The target is an outer membrane lipoprotein-sorting protein from Bacteroidales, and the sequence shown may be only one domain of it.

Target: MKRLSMMLVAALLAVGGYAQTAKSVLDKAAATITAPQGVKANFKMSATSGSTSGTIAIKGKKFYATTPQATVWFDGKTQWTYMKNNDEVNVSNPTEAQLQAINPYNFINLYKRGYNYTINTTGKDYVVHLLANSGERKIKELFVTVDKKNYQPKQVKMLHGKKWTTFDISNIKKEKLADGQFRFNSKDFPKAEIIDLR

Starting binder, a nanobody numbered sequentially along the chain: EVQLVESGGGLVQAGGSLRLSCAASGFTVSEESIYWYRQAPGKEREWVAAIYDDGSIKYADSVKGRFTISRDNSKNTVYLQMNSLKPEDTAVYYCNVLIIGFLGPSKDYWGQGTQVTVSS

Predicted structure:
């Protein structure tokens, strides 16, 4: 009886997501950043090739991000990337995989299909592991760290090939954001060269 | 400048074999993940196989056991060996690389494609 009771307690702790599925945690995390008025946050991005930090604003599918090196606008279809060092703006219609480079919250467009989920509930936060179930997904694995109390995403790690990119996310705030913030305006960059990649 | 050039397509009878090549320039194939896709007339493009930068490999279910992807790093080339070909394999075959931008835009690169036609 004592060994069985200890095994049941250990099993409940080890499978702490038993009463709560990995997908349910991801659904709740996605809801915290899809506020209709908008959300702002700070992020730190780390990869083998370097690191940077910046701010991101999100409204629905739209985002606006800035770092010391670049500013990115995405209006839900078209992405503009201003590279500050060479005064150029690249214009594209990105795929889901292409959006991962600067938008740590893009996992909300990926997780519902093509991944198997597991969850670790033993630490301070939920950690959901997403593993692609086919080679069609160019992002092979994700780890999403979710605050247990408020369900805000705190970290997203993404694997493309053997290359890991980590986003650490903080200061998530709801904020009323105008749609115009998510579009490039050429009047603000009169000297910039426009490179249309569409 | 990144370029991908496919070759090795052609007409073959059912049950036959072909080997496709994807010659890459402007990047090192062992440092990126390389994909094969195909597009049959009137259909959407579909994924066929991938070789990842760590050397691991995945196939679409429709080609498992018949197709083999490989790479030759000395020639900067990826291959698709297609055996036991069926009429359903008739398509234009494309190789593809997605290069993730660290501080700039990610870019998809496609070759021009090579036609594979399998007659019954």

The structures here are computed models, and every change in binding is a prediction, not a measurement.

The first candidate carries one replacement, I to L at position 100, in CDR3. If it is made, the binder is predicted to bind the target better. I100 lies against the target's H160, and L100 does the same. Both side chains are greasy and of equal size, differing only in where they branch, so the listed contacts don't explain the gain. L100 is carried forward into the current lead.

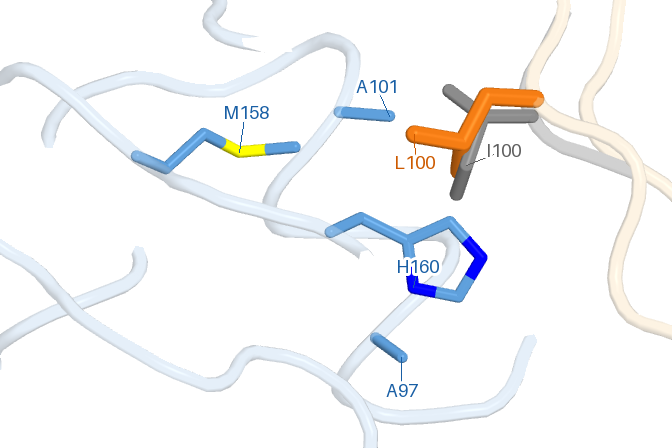
I to L at position 100, with the old side chain in gray, the new one in orange and the target's A97, A101, M158 and H160 in blue. Each close-up shows one of several predicted models, with close polar atoms joined by dashes; a bond that most other predictions lack is treated as absent in the text.

The next candidate has Y to D at position 52, in CDR2. When you put this replacement into the binder, predicted affinity for the target rises. Y52 rests its ring on the target's K140; D52 forms a salt bridge with that lysine instead. The binder's neighboring D54 gives up its own salt bridge with K140 in the process, so the contact changes hands as well as kind. A likely reason for the gain is that a negative charge at 52 suits a lysine better than an uncharged ring does. D52 joins the current lead.

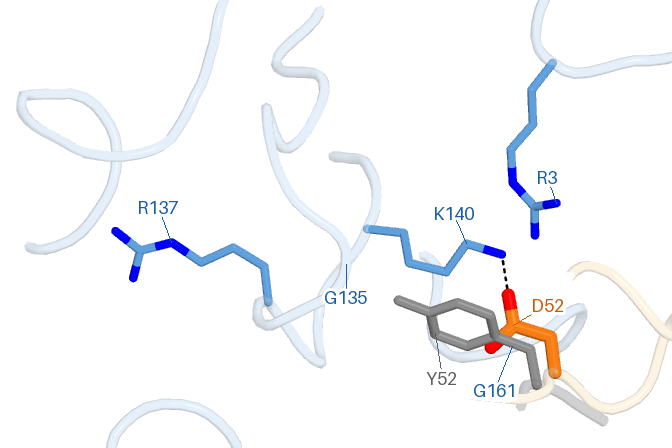
Y to D at position 52, near the target's R3, G135, R137, K140 and G161.

Position 102, in CDR3, comes next, with F to S. This variant is predicted to engage the target less strongly than the current lead does. F102 sits in a patch made by the target's M45, A47, G50, S51 and T52. S102 leaves that patch and makes only slight contact with S49. Serine is small and polar, so it probably cannot replace the broad nonpolar surface of the phenylalanine ring. The lead keeps F102.

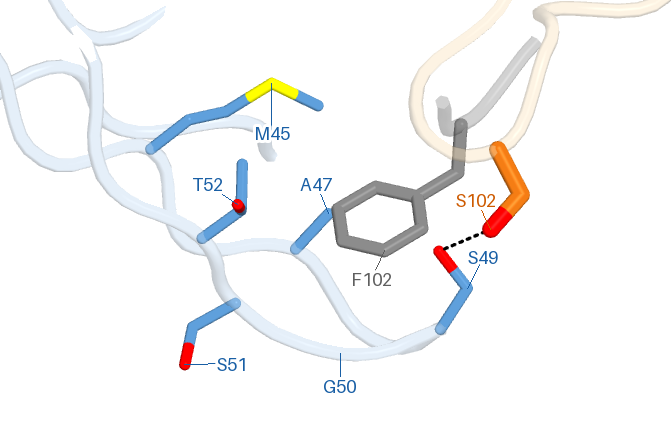
F to S at position 102, near the target's M45, A47, S49, G50, S51 and T52.

Now a candidate with three replacements: D to Y at position 54 in CDR2, and F to W at position 102 and S to T at position 106 in CDR3. With all three in place, the binder is now predicted to bind the target far less readily. In the lead, D54 lies against the target's K162, F102 fills its patch around M45 and A47, and S106 touches Q98 and hydrogen-bonds to it through its backbone. The model of the new complex is too uncertain to say what Y54, W102 or T106 touches. With the changes made together, the loss can't be assigned to any one of them. None is kept.

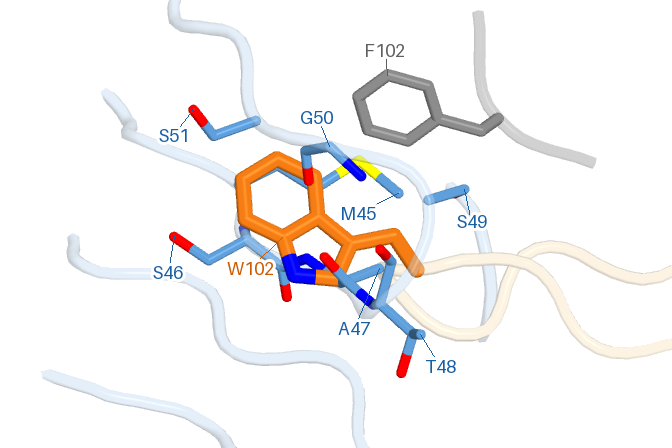
F to W at position 102, laid onto the earlier design's pose, near the target's M45, S46, A47, T48, S49, G50 and S51.

Another candidate has Y to G at position 35, in CDR1. When this replacement is introduced, the complex with the target is predicted to be weaker. Y35 covers the target's K138 and H160, while G35 has no lasting contact. The binder also settles differently: E31 and E32 lose their bonds to K163, and D53 loses its salt bridge with the same lysine. New contacts appear, including a hydrogen bond from S33 to K138 and a salt bridge from D54 to K140, but they don't appear to make up the difference. Glycine has no side chain to fill the tyrosine's place, which may be why the pose moves. Y35 stays.

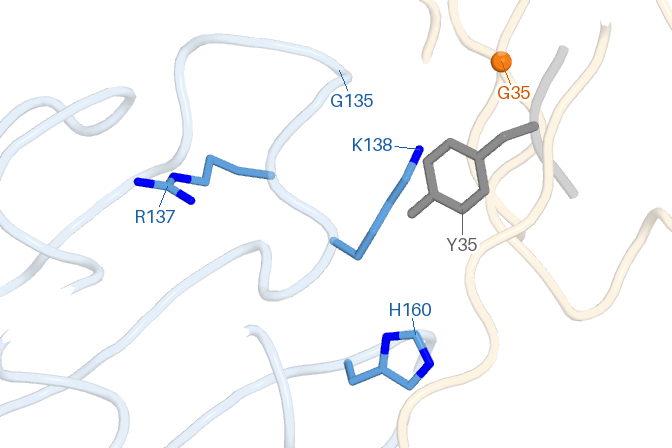
Y to G at position 35, near the target's G135, R137, K138 and H160.

The following candidate has S to Y at position 106, in CDR3. If this replacement is made, the binder is predicted to bind the target far worse. S106 is a small residue beside the target's Q98, with a backbone hydrogen bond to it. Y106 reaches other residues: it lies against A101 and H160, hydrogen-bonds to T165, and pairs backbone to backbone with A101. The pose shifts, and elsewhere the binder's D53 leaves G161, K58 leaves G135 and L100 leaves H160. The likely problem is bulk, since tyrosine is much larger than serine and gains its own contacts at the expense of others. The lead keeps S106.

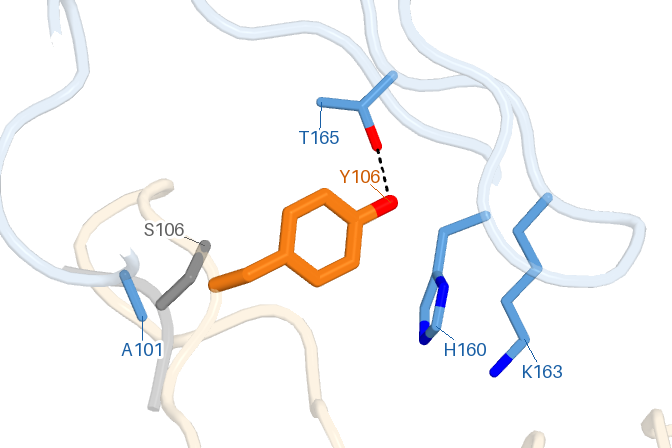
S to Y at position 106, with the old binder laid onto the new pose, near the target's A101, H160, K163 and T165.

At position 96, in CDR3, the replacement is N to L. When you put it into the binder, predicted affinity for the target falls sharply. N96 hydrogen-bonds to the target's K138. The model gives no dependable placement for L96, so its new surroundings can't be described. Leucine's side chain is nonpolar and cannot form that hydrogen bond, which may account for at least part of the loss. N96 stays.

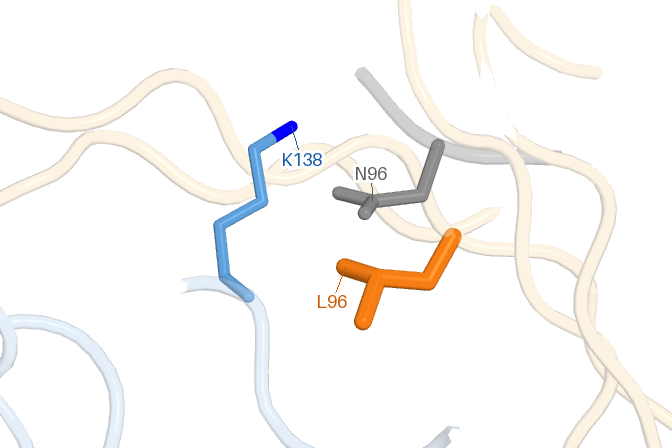
N to L at position 96, near the target's K138.

Position 52 returns in the next candidate, this time with D to N. The variant is predicted to engage the target far less strongly than the current lead does. D52 holds the target's K140 in a salt bridge, whereas N52 only grazes it. Asparagine is close to aspartate in size but has no charge, so the lost charge is the probable cause. D52 remains in the lead.

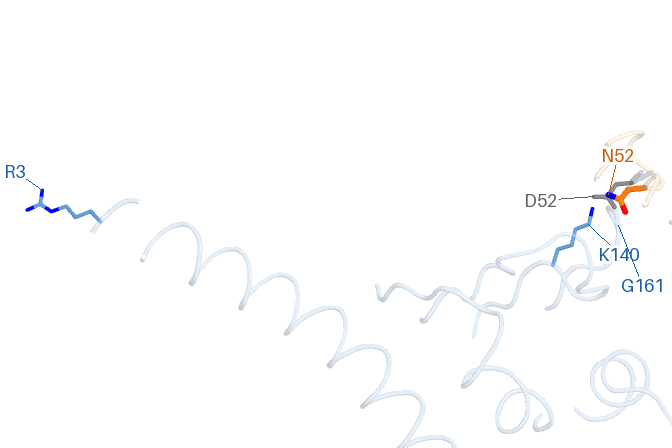
D to N at position 52, near the target's R3, K140 and G161.

Next is L to R at position 98, in CDR3. With this replacement in place, the binder is now predicted to bind the target much less readily. L98 nestles against the target's K138 and H160, and its backbone hydrogen-bonds to H160. Where R98 would go is unclear, because the model doesn't settle on a reliable pose. Arginine brings a positive charge to a spot beside a lysine, and repulsion between the two is a plausible reason for the drop. L98 stays.

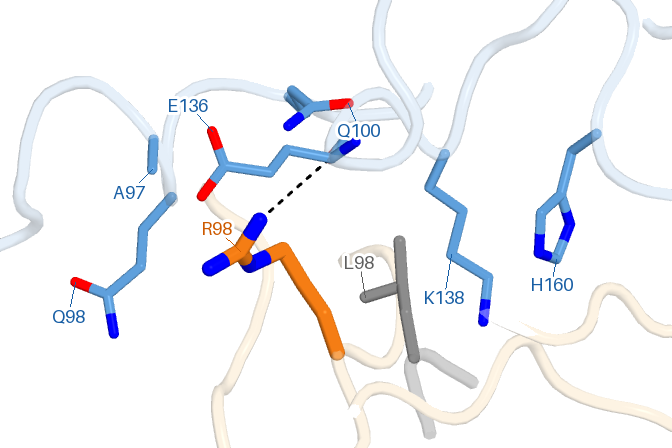
L to R at position 98, near the target's A97, Q98, Q100, E136, K138 and H160.

Another candidate combines three CDR3 replacements: F to L at position 102, L to I at position 103 and K to N at position 107. When they are introduced together, the complex with the target is predicted to be weaker. F102's broad contact with the patch from M45 to T52 shrinks to light touches on M45, A47 and S49. I103 keeps the target's Q69 but not T52, and N107 has only a loose hold on L197, which K107 covers. Farther off, Y35 and the backbone of L98 lose contacts with H160, and D53 loses its salt bridge with K163. Leucine's smaller, non-aromatic side chain may cover the patch less well, but the share of each change is unknown. The lead is unchanged.

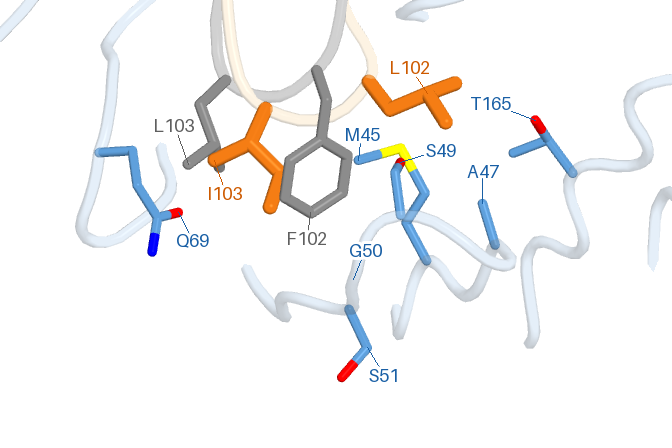
F to L at position 102 and L to I at position 103, near the target's M45, A47, S49, G50, S51, Q69 and T165.

At position 108, also in CDR3, the replacement is D to Q. If it is made, the binder is predicted to bind the target far worse. D108 forms a salt bridge with the target's K138. Q108 has no trustworthy position in the model. Glutamine is polar but uncharged, so it can't restore the salt bridge, and that is the likeliest reason for the loss. D108 stays.

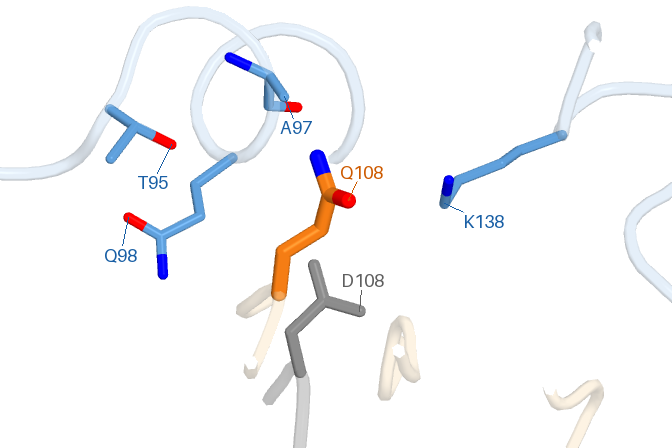
D to Q at position 108, near the target's T95, A97, Q98 and K138.

The next candidate returns to position 54, in CDR2, with D to T alone. When you put this replacement into the binder, predicted affinity for the target falls. D54 and T54 both lie against the target's K162, so the contacts by themselves don't show a difference. Charge might: aspartate is negative and threonine neutral, and the neighbor is a lysine. The lead keeps D54.

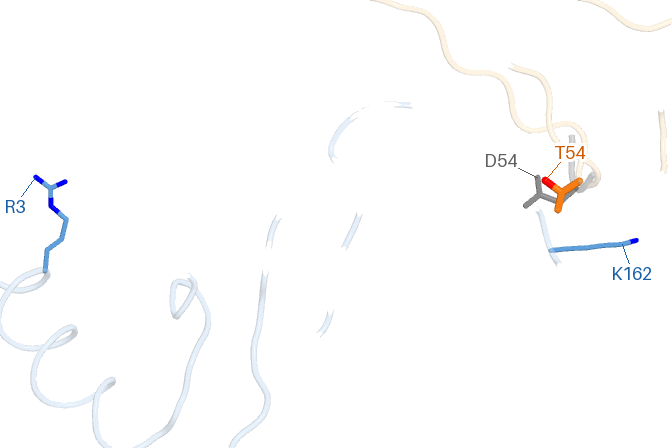
D to T at position 54, near the target's R3 and K162.

Position 102 is changed again, now F to K. This variant is predicted to engage the target far less strongly than the current lead does. K102 leaves the patch that F102 fills and rests on S49 instead. The backbone of L98 also loses its hydrogen bond to H160, and L103 its contact with Q69. A charged, flexible lysine is probably a poor substitute for an aromatic ring on a surface that includes M45 and A47. F102 stays.

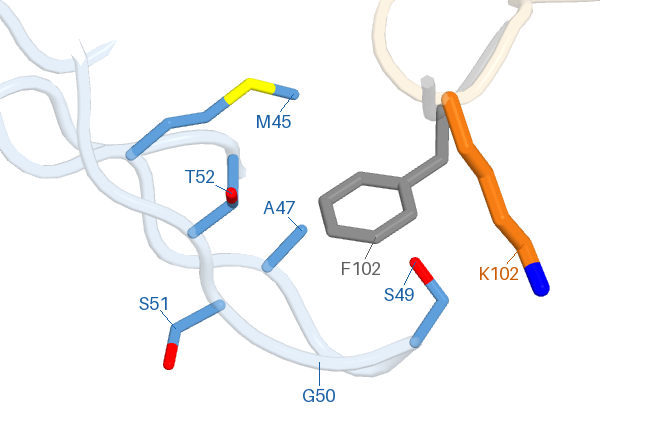
F to K at position 102, near the target's M45, A47, S49, G50, S51 and T52.

A further candidate has D to H at position 53, in CDR2. With this replacement in place, the binder is now predicted to bind the target more readily. D53 lies against G161 and K162, hydrogen-bonds to the backbone of K162 and forms a salt bridge with K163. H53 keeps to G161 and K162 but hydrogen-bonds to the backbone of G161, and the salt bridge is gone. Around it, Y35 gains a hydrogen bond to the backbone of R137 while leaving H160, E31 swaps its backbone bond to K163 for contact with K162, and L100 reaches A101. Histidine's larger ring may suit this spot, though the mix of gains and losses doesn't settle the reason. H53 is carried forward.

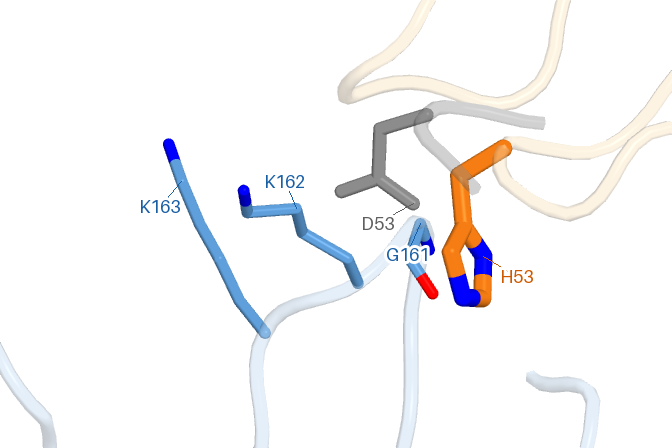
D to H at position 53, near the target's G161, K162 and K163.

This candidate joins S to D at position 33 in CDR1, K to D at position 58 in CDR2 and L to V at position 103 in CDR3. When the three are introduced, the complex with the target is predicted to be tighter. S33 has only a passing contact with K140 and G161, while D33 hydrogen-bonds to the backbone of G161. K58 lies against G135; D58 does too, and adds a hydrogen bond to its backbone. V103 keeps Q69 but gives up T52, which F102 now covers, and P105 gains T81. The new hydrogen bonds from the two aspartates may help, but nothing here separates their effects from that of V103. All three replacements join the lead.

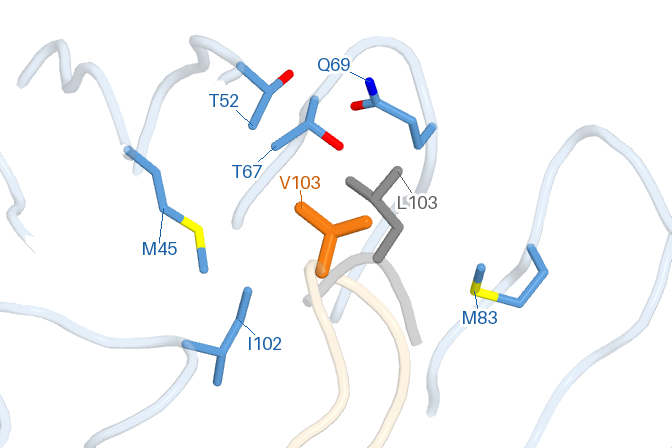
L to V at position 103, near the target's M45, T52, T67, Q69, M83 and I102.

That lead is the best design overall, and it is predicted to bind far better than the starting binder. It differs from the start by D33, D52, H53, D58, L100 and V103.

Final binder: EVQLVESGGGLVQAGGSLRLSCAASGFTVSEEDIYWYRQAPGKEREWVAAIDHDGSIDYADSVKGRFTISRDNSKNTVYLQMNSLKPEDTAVYYCNVLILGFVGPSKDYWGQGTQVTVSS

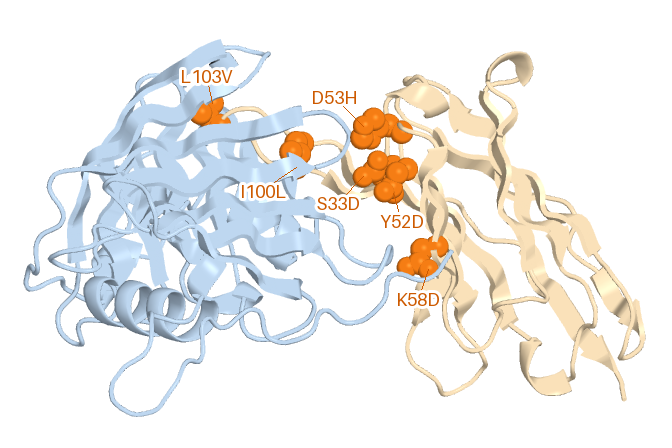
The whole final complex, with the target in pale blue, the binder in pale orange, and the side chains that differ from the start as orange spheres.

The predictions favor a binder that sets negative charge against the target's basic residues. Position 52 wants aspartate, which in the final model bridges R3 and K140; tyrosine is predicted to be weaker there and asparagine much weaker. Position 108 wants aspartate for K138, and glutamine is a poor stand-in. Aspartate is also the better choice at 54, beside K162, at least over threonine. Negative charge is not a rule for every position, though: at 53, histidine is favored over aspartate.

CDR3 supplies the nonpolar side. Position 102 wants phenylalanine in the patch of M45, A47, G50, S51 and T52. Serine and lysine both do worse there, while leucine and tryptophan were tried only alongside other changes, so their own effects remain open. Position 98 wants leucine, not arginine, near K138 and H160, and position 100 favors leucine slightly differently shaped from isoleucine, for reasons the contacts don't reveal.

Some places need a particular size or polarity. Position 35 needs tyrosine's bulk rather than glycine, 96 needs asparagine to hydrogen-bond with K138, and 106 favors a small serine over tyrosine beside Q98. Aspartates at 33 and 58, reaching the backbones of G161 and G135, and valine at 103 are favored as a set, with their separate worth unknown. Above all, the predictions advise against adding positive charge at 98 or 102, removing the charge at 52 or 108, and forcing a large ring into position 106.